Changing an antibody Fv against an XRE family regulator

The target was an XRE family transcriptional regulator from Bacillales: MRKIRNNLKSLLESKGWEQKKLSEVTGIREATISDMCRNINKMYSRQVLEKIADALEIDDINKIIEIENG

The starting Fv, numbered sequentially along each chain, was: VH: EVQLVESGGGLVQPGGSLRLSCAASGFTFGSAIMHWVRQAPGKGLEWVASIWPESGSTSYADSVKGRFTISADTSKNTAYLQMNSLRAEDTAVYYCARIDRDGSSLYGYPYAFDYWGQGTLVTVSS VL: DIQMTQSPSSLSASVGDRVTITCRASQSILKYLAWYQQKPGKAPKLLIYSATNLQSGVPSRFSGSRSGTDFTLTISSLQPEDFATYYCQQLYPYPYTFGQGTKVEIK

All structures and effects described here came from computer prediction and may not reflect real binding.

The first candidate carried VH Ser57Phe/Tyr109Phe. In CDR-H2, Ser57 had packed against and hydrogen-bonded to target Lys20, while Tyr109 in CDR-H3 only grazed target residues 24 to 27. Predicted binding was reduced. The Fv docked differently, with Phe57 against target Glu57 and Phe109 against target Asp60. Losing the serine hydroxyl may have loosened the original arrangement, though neither change was tested alone.

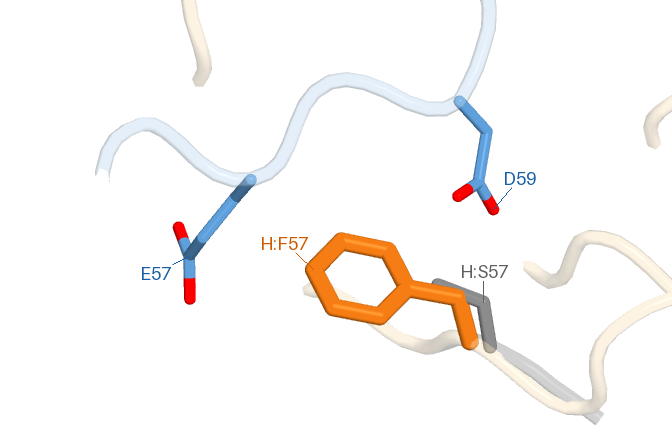
VH Ser57Phe is overlaid near target Glu57 and Asp59, with the old side chain gray, the new one orange and target residues blue. Dashes in these pictures mark polar contacts in a single prediction; the text goes by what most predictions agree on, which may be fewer bonds.

Next, VH Ser57Asp joined VL Tyr32Phe. Ser57 had engaged target Lys20, and Tyr32 in CDR-L1 had packed against target Trp17, Val25 and Ala55, hydrogen-bonding to the Ala55 backbone. The pair reduced predicted binding. Asp57 formed a salt bridge with Lys20, and Phe32 kept the packing but could not make the hydrogen bond. VH Trp52 and VL Lys31 also lost contacts, so the salt bridge apparently fell short of covering the losses.

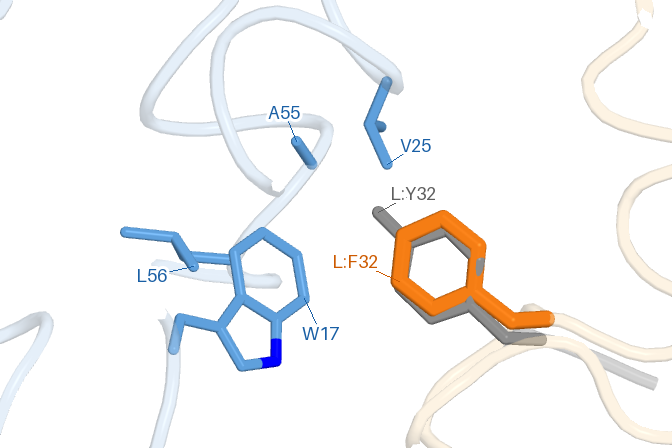
VL Tyr32Phe is shown with target Trp17, Val25, Ala55 and Leu56.

VH Tyr109Phe was then paired with VL Leu91Lys. Tyr109 had been peripheral, whereas the backbone of Leu91 in CDR-L3 hydrogen-bonded to target Lys21. Predicted binding was greatly reduced, and the model could not place the Fv reliably. A new positive charge near Lys21 might have been repelled, but there were no dependable contacts to check this against.

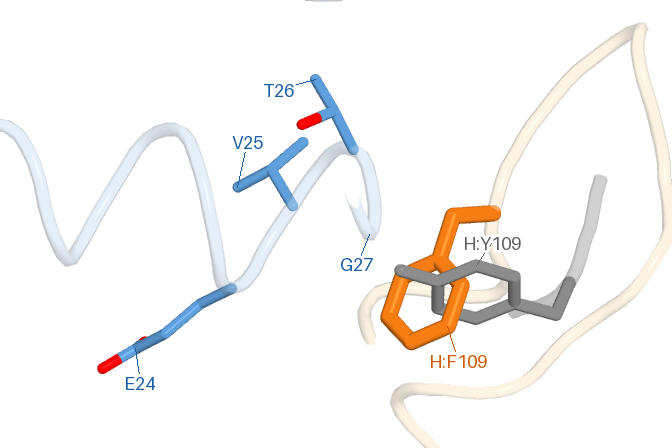
VH Tyr109Phe is laid onto the earlier pose beside target Glu24, Val25, Thr26 and Gly27.

VL Tyr32His, tried alone, replaced the ring that lay against target Trp17, Val25 and Ala55. Predicted binding was reduced. His32 preserved the hydrogen bond to Ala55 but no longer packed against Val25, and neighboring VL Lys31 lost its bond to the target Asp54 backbone. The smaller, more polar ring probably covered this hydrophobic patch less well.

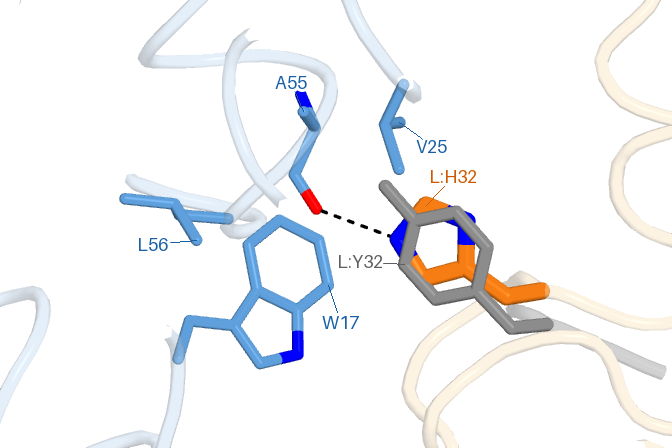
VL Tyr32His appears with target Trp17, Val25, Ala55 and Leu56.

VL Tyr32Ile/Tyr92Phe altered two tyrosines that both rested on target Trp17. Tyr92 had also hydrogen-bonded to the target Lys15 backbone and, through its own backbone, to Trp17 and Lys21. Predicted binding was sharply reduced, with no trustworthy docking. Removing one aromatic ring and both hydroxyls plausibly disrupted the packing and hydrogen bonds around Trp17 together.

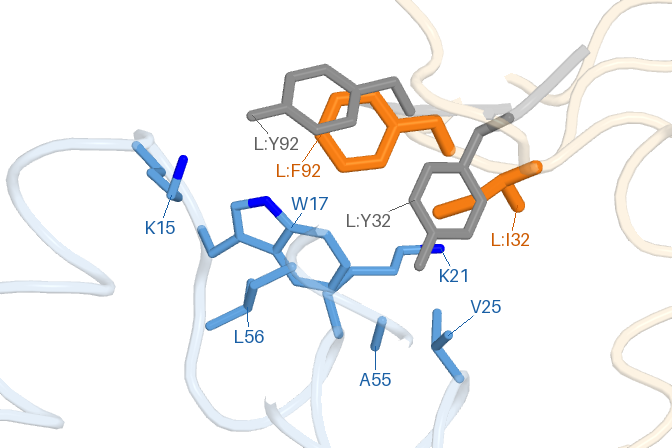
VL Tyr32Ile/Tyr92Phe is shown among target Lys15, Trp17, Lys21, Val25, Ala55 and Leu56.

Another candidate combined VH Arg101Tyr with VL Tyr32Phe, again removing the hydroxyl that met target Ala55. Arg101 in CDR-H3 had packed on target Glu24 and hydrogen-bonded to the backbones of Ser23 and Glu24. The result was greatly reduced predicted binding and an uncertain pose. Phe32 had permitted docking earlier, so a rigid ring at VH 101 may have fitted poorly, alone or in this combination.

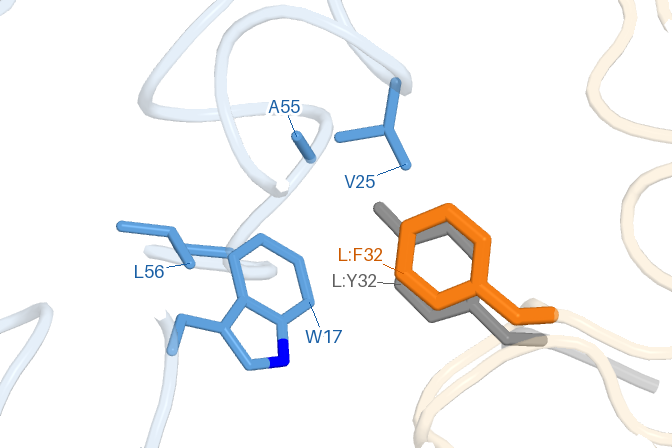
VL Tyr32Phe is drawn beside target Trp17, Val25, Ala55 and Leu56.

VH Ser55Asn/Ser104Arg changed a CDR-H2 serine that just brushed target Glu30 and a CDR-H3 serine with no persistent contact. Predicted binding improved, and this became the incumbent. Asn55 hydrogen-bonded to Glu30, probably because its longer side chain brought a donor within reach of the carboxylate. Arg104 found no stable partner, but its contribution could not be separated from that of Asn55.

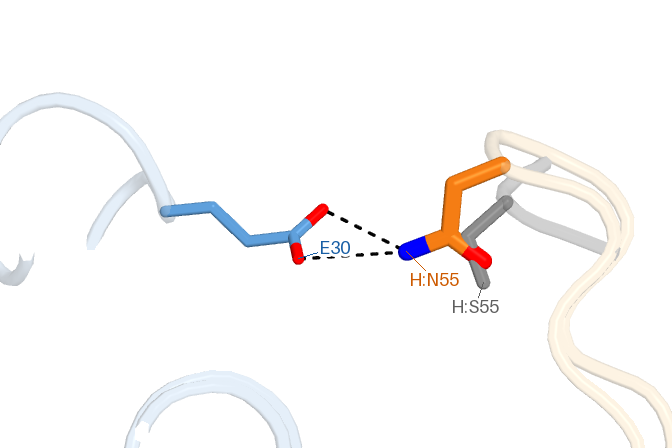
VH Ser55Asn is shown with target Glu30.

On that background, VH Tyr111Pro replaced a CDR-H3 residue that hydrogen-bonded to target Lys21 and Glu24 and packed against Glu24 and Val25. Predicted binding was greatly reduced. Proline retained only the Val25 contact, and VH Trp52 came away from target Ser23, Glu24 and Glu30. Besides lacking a hydroxyl, proline restricts the backbone and may have reshaped the loop.

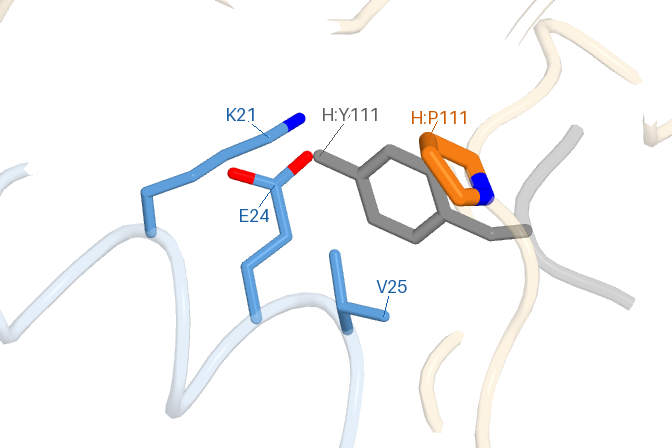
VH Tyr111Pro is shown with target Lys21, Glu24 and Val25.

VH Tyr111Glu with VL Tyr94Glu exchanged the same bridging tyrosine and one in CDR-L3 that lightly touched target Glu24. This reduced predicted binding. Glu111 made a salt bridge with target Lys21 but sat close to the like charge of Glu24, Glu94 made no lasting contact, and VH Trp52 again lost packing. An acid likely suited only half of this oppositely charged target pair.

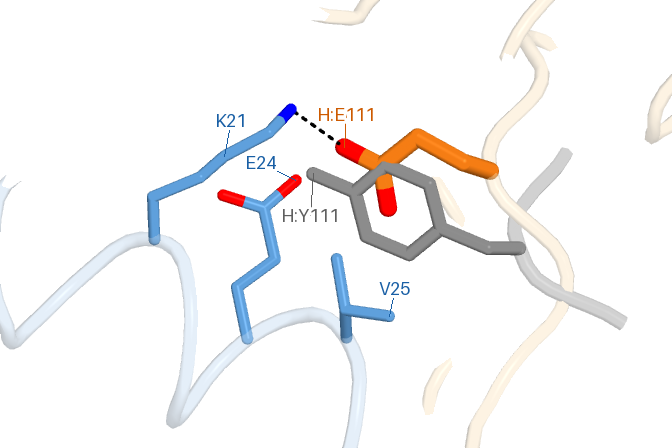
VH Tyr111Glu appears beside target Lys21, Glu24 and Val25.

VH Tyr111Phe removed only the hydroxyl that had bonded to target Lys21 and Glu24. Predicted binding was reduced. The ring still packed against Glu24 and Val25, but both hydrogen bonds vanished, as did one from VH Tyr109 to the Glu24 backbone. This pointed to the value of the hydroxyl, which can accept from a lysine while donating to a glutamate.

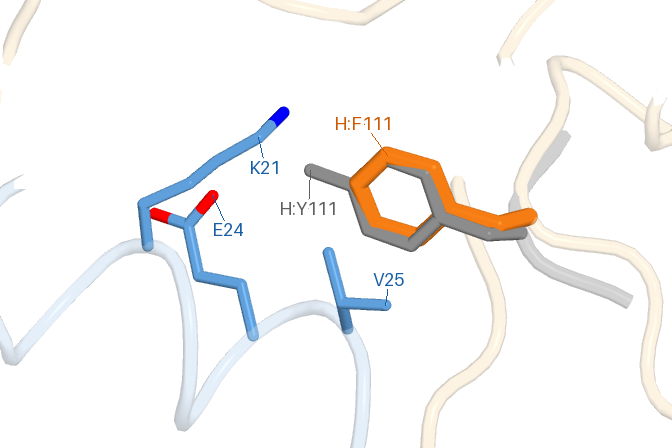
VH Tyr111Phe is drawn with target Lys21, Glu24 and Val25.

VL Lys31Gly removed a CDR-L1 side chain that formed a salt bridge with target Asp54, hydrogen-bonded to its backbone and packed on Glu57. The Lys31 backbone had also bonded to Glu57. A large reduction in predicted binding followed. Gly31 held no consistent contact and the Fv adopted another pose, suggesting that lysine anchored it to this acidic patch.

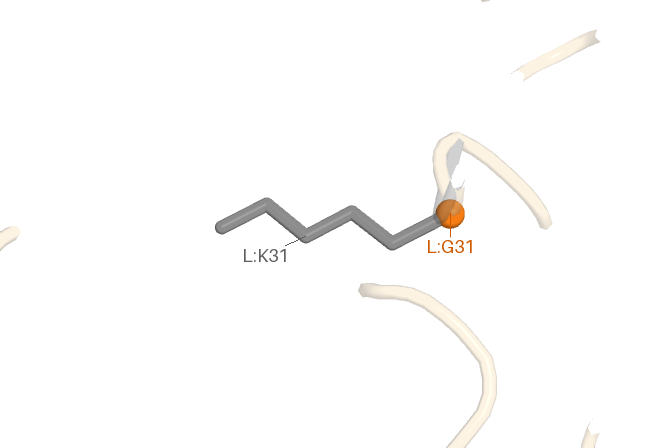
VL Lys31Gly is shown in overlay, with no target residue near enough to draw.

VH Tyr109Leu replaced a residue that, in the incumbent, hydrogen-bonded to the target Glu24 backbone. Predicted binding was essentially unchanged, and the incumbent stayed. Leu109 had no regular contact and VH Trp52 lost some packing, while VH Arg101 traded a bond to the target Ser23 backbone for one to Val25. The tyrosine's hydrogen bond therefore seemed dispensable.

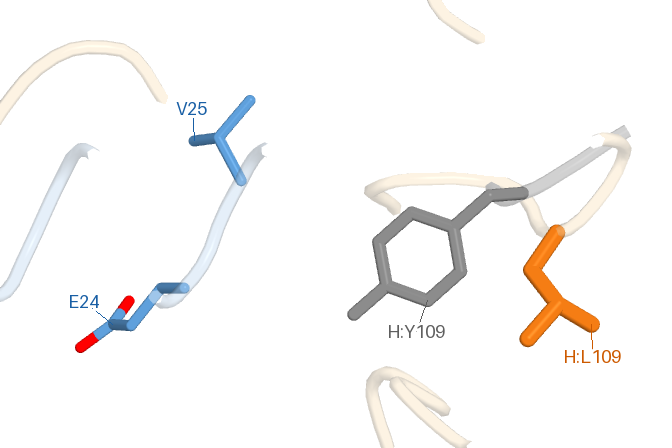
VH Tyr109Leu is shown near target Glu24 and Val25.

VL Pro93Asp changed a CDR-L3 residue with no sustained target contact. It improved predicted binding and was carried forward. Asp93 only skimmed target Gly16, Trp17 and Lys21, and VH Tyr109 lost its backbone partner at Glu24, so the contacts did not explain the gain. A negative charge near Lys21, or a freer loop backbone, may have helped.

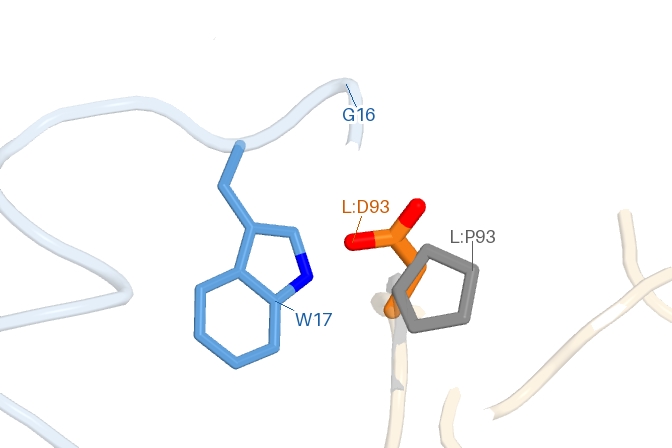
VL Pro93Asp appears with target Gly16 and Trp17.

VL Leu30Ile/Tyr94Glu followed. Leu30 in CDR-L1 had packed against target Leu56 and Glu57, and Tyr94 by now packed on and hydrogen-bonded to target Glu24. Predicted binding was greatly reduced. Ile30 contacted target Lys15 in place of Leu56, Glu94 was disengaged, and VL Lys31 lost its backbone bond to Glu57. Isoleucine's different branching and an acid facing Glu24 could each have contributed.

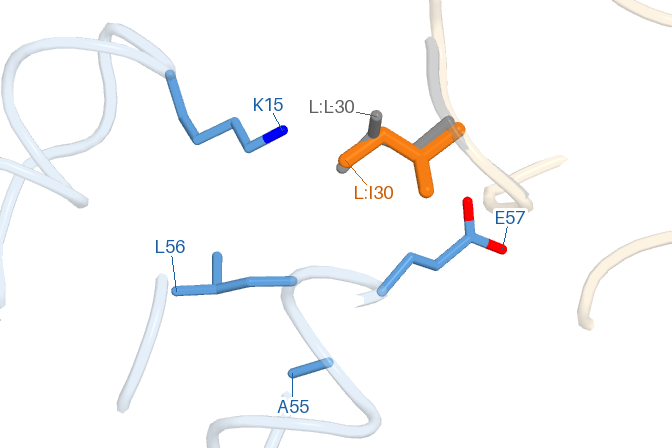
VL Leu30Ile is shown with target Lys15, Ala55, Leu56 and Glu57.

VH Arg101Gly/Leu106Arg removed the arginine that bonded to the backbones of target Ser23 and Glu24, and a CDR-H3 leucine that packed on target Lys51. Predicted binding improved, making this the incumbent. Neither new residue held a steady contact. Instead, VH Arg104 now hydrogen-bonded to the Glu24 backbone and packed against target Thr26 and Gly27. Glycine may have given the loop room or flexibility to bring Arg104 in, though the two changes were not separated.

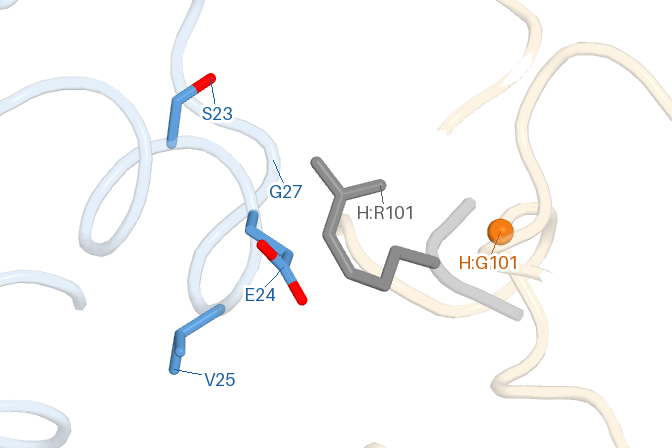
VH Arg101Gly is drawn with target Ser23, Glu24, Val25 and Gly27.

VH Tyr109His was combined with VL Leu30Ser. Tyr109 had been in faint contact with target Val25, while Leu30 still lay against target Leu56 and Glu57. Predicted binding was much reduced. The pose shifted, Ser30 merely grazed target Lys15 and Glu57, His109 had no firm contact, and VH Arg104 left Thr26 and Gly27. Since VH 109 had tolerated leucine, lost hydrophobic packing at VL 30 was the likelier cause.

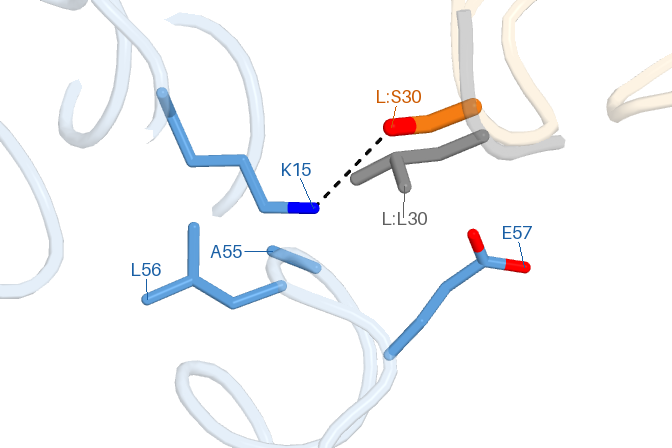
VL Leu30Ser is shown with target Lys15, Ala55, Leu56 and Glu57.

The best design carried VH Ser55Asn/Arg101Gly/Ser104Arg/Leu106Arg and VL Pro93Asp. Its interface was modelled with confidence, and predicted binding was greatly improved over the start. Its sequence was: VH: EVQLVESGGGLVQPGGSLRLSCAASGFTFGSAIMHWVRQAPGKGLEWVASIWPENGSTSYADSVKGRFTISADTSKNTAYLQMNSLRAEDTAVYYCARIDGDGRSRYGYPYAFDYWGQGTLVTVSS VL: DIQMTQSPSSLSASVGDRVTITCRASQSILKYLAWYQQKPGKAPKLLIYSATNLQSGVPSRFSGSRSGTDFTLTISSLQPEDFATYYCQQLYDYPYTFGQGTKVEIK

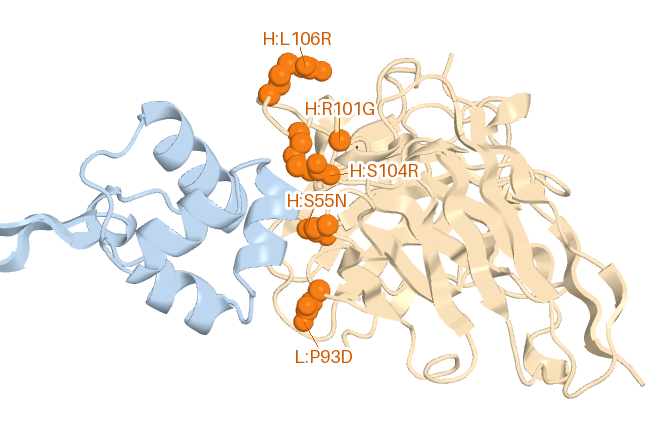
The whole final complex shows the target in pale blue, the Fv in pale orange and the changed side chains as orange spheres.

For this target, the predictions favored tyrosine at VH 111, bridging target Lys21 and Glu24; tyrosine at VL 32, covering target Trp17, Val25 and Ala55 with a polar tip; and lysine at VL 31, facing target Asp54 and Glu57. Each had support from a single change. Paired changes less directly favored keeping VL Leu30 against target Leu56, VL Tyr92 on Trp17, VL Tyr94 at Glu24 and VH Ser57 at Lys20.

The predicted gains came from aspartate at VL 93 and from pairs that supplied a hydrogen-bond donor at VH 55 for target Glu30 and let VH Arg104, with glycine at VH 101, lie along target residues 24 to 27. The predictions disfavored stripping the anchoring tyrosines of their rings or hydroxyls and, more tentatively, placing acids beside target Glu24, lysine at VL 91 or a bulky ring at VH 101.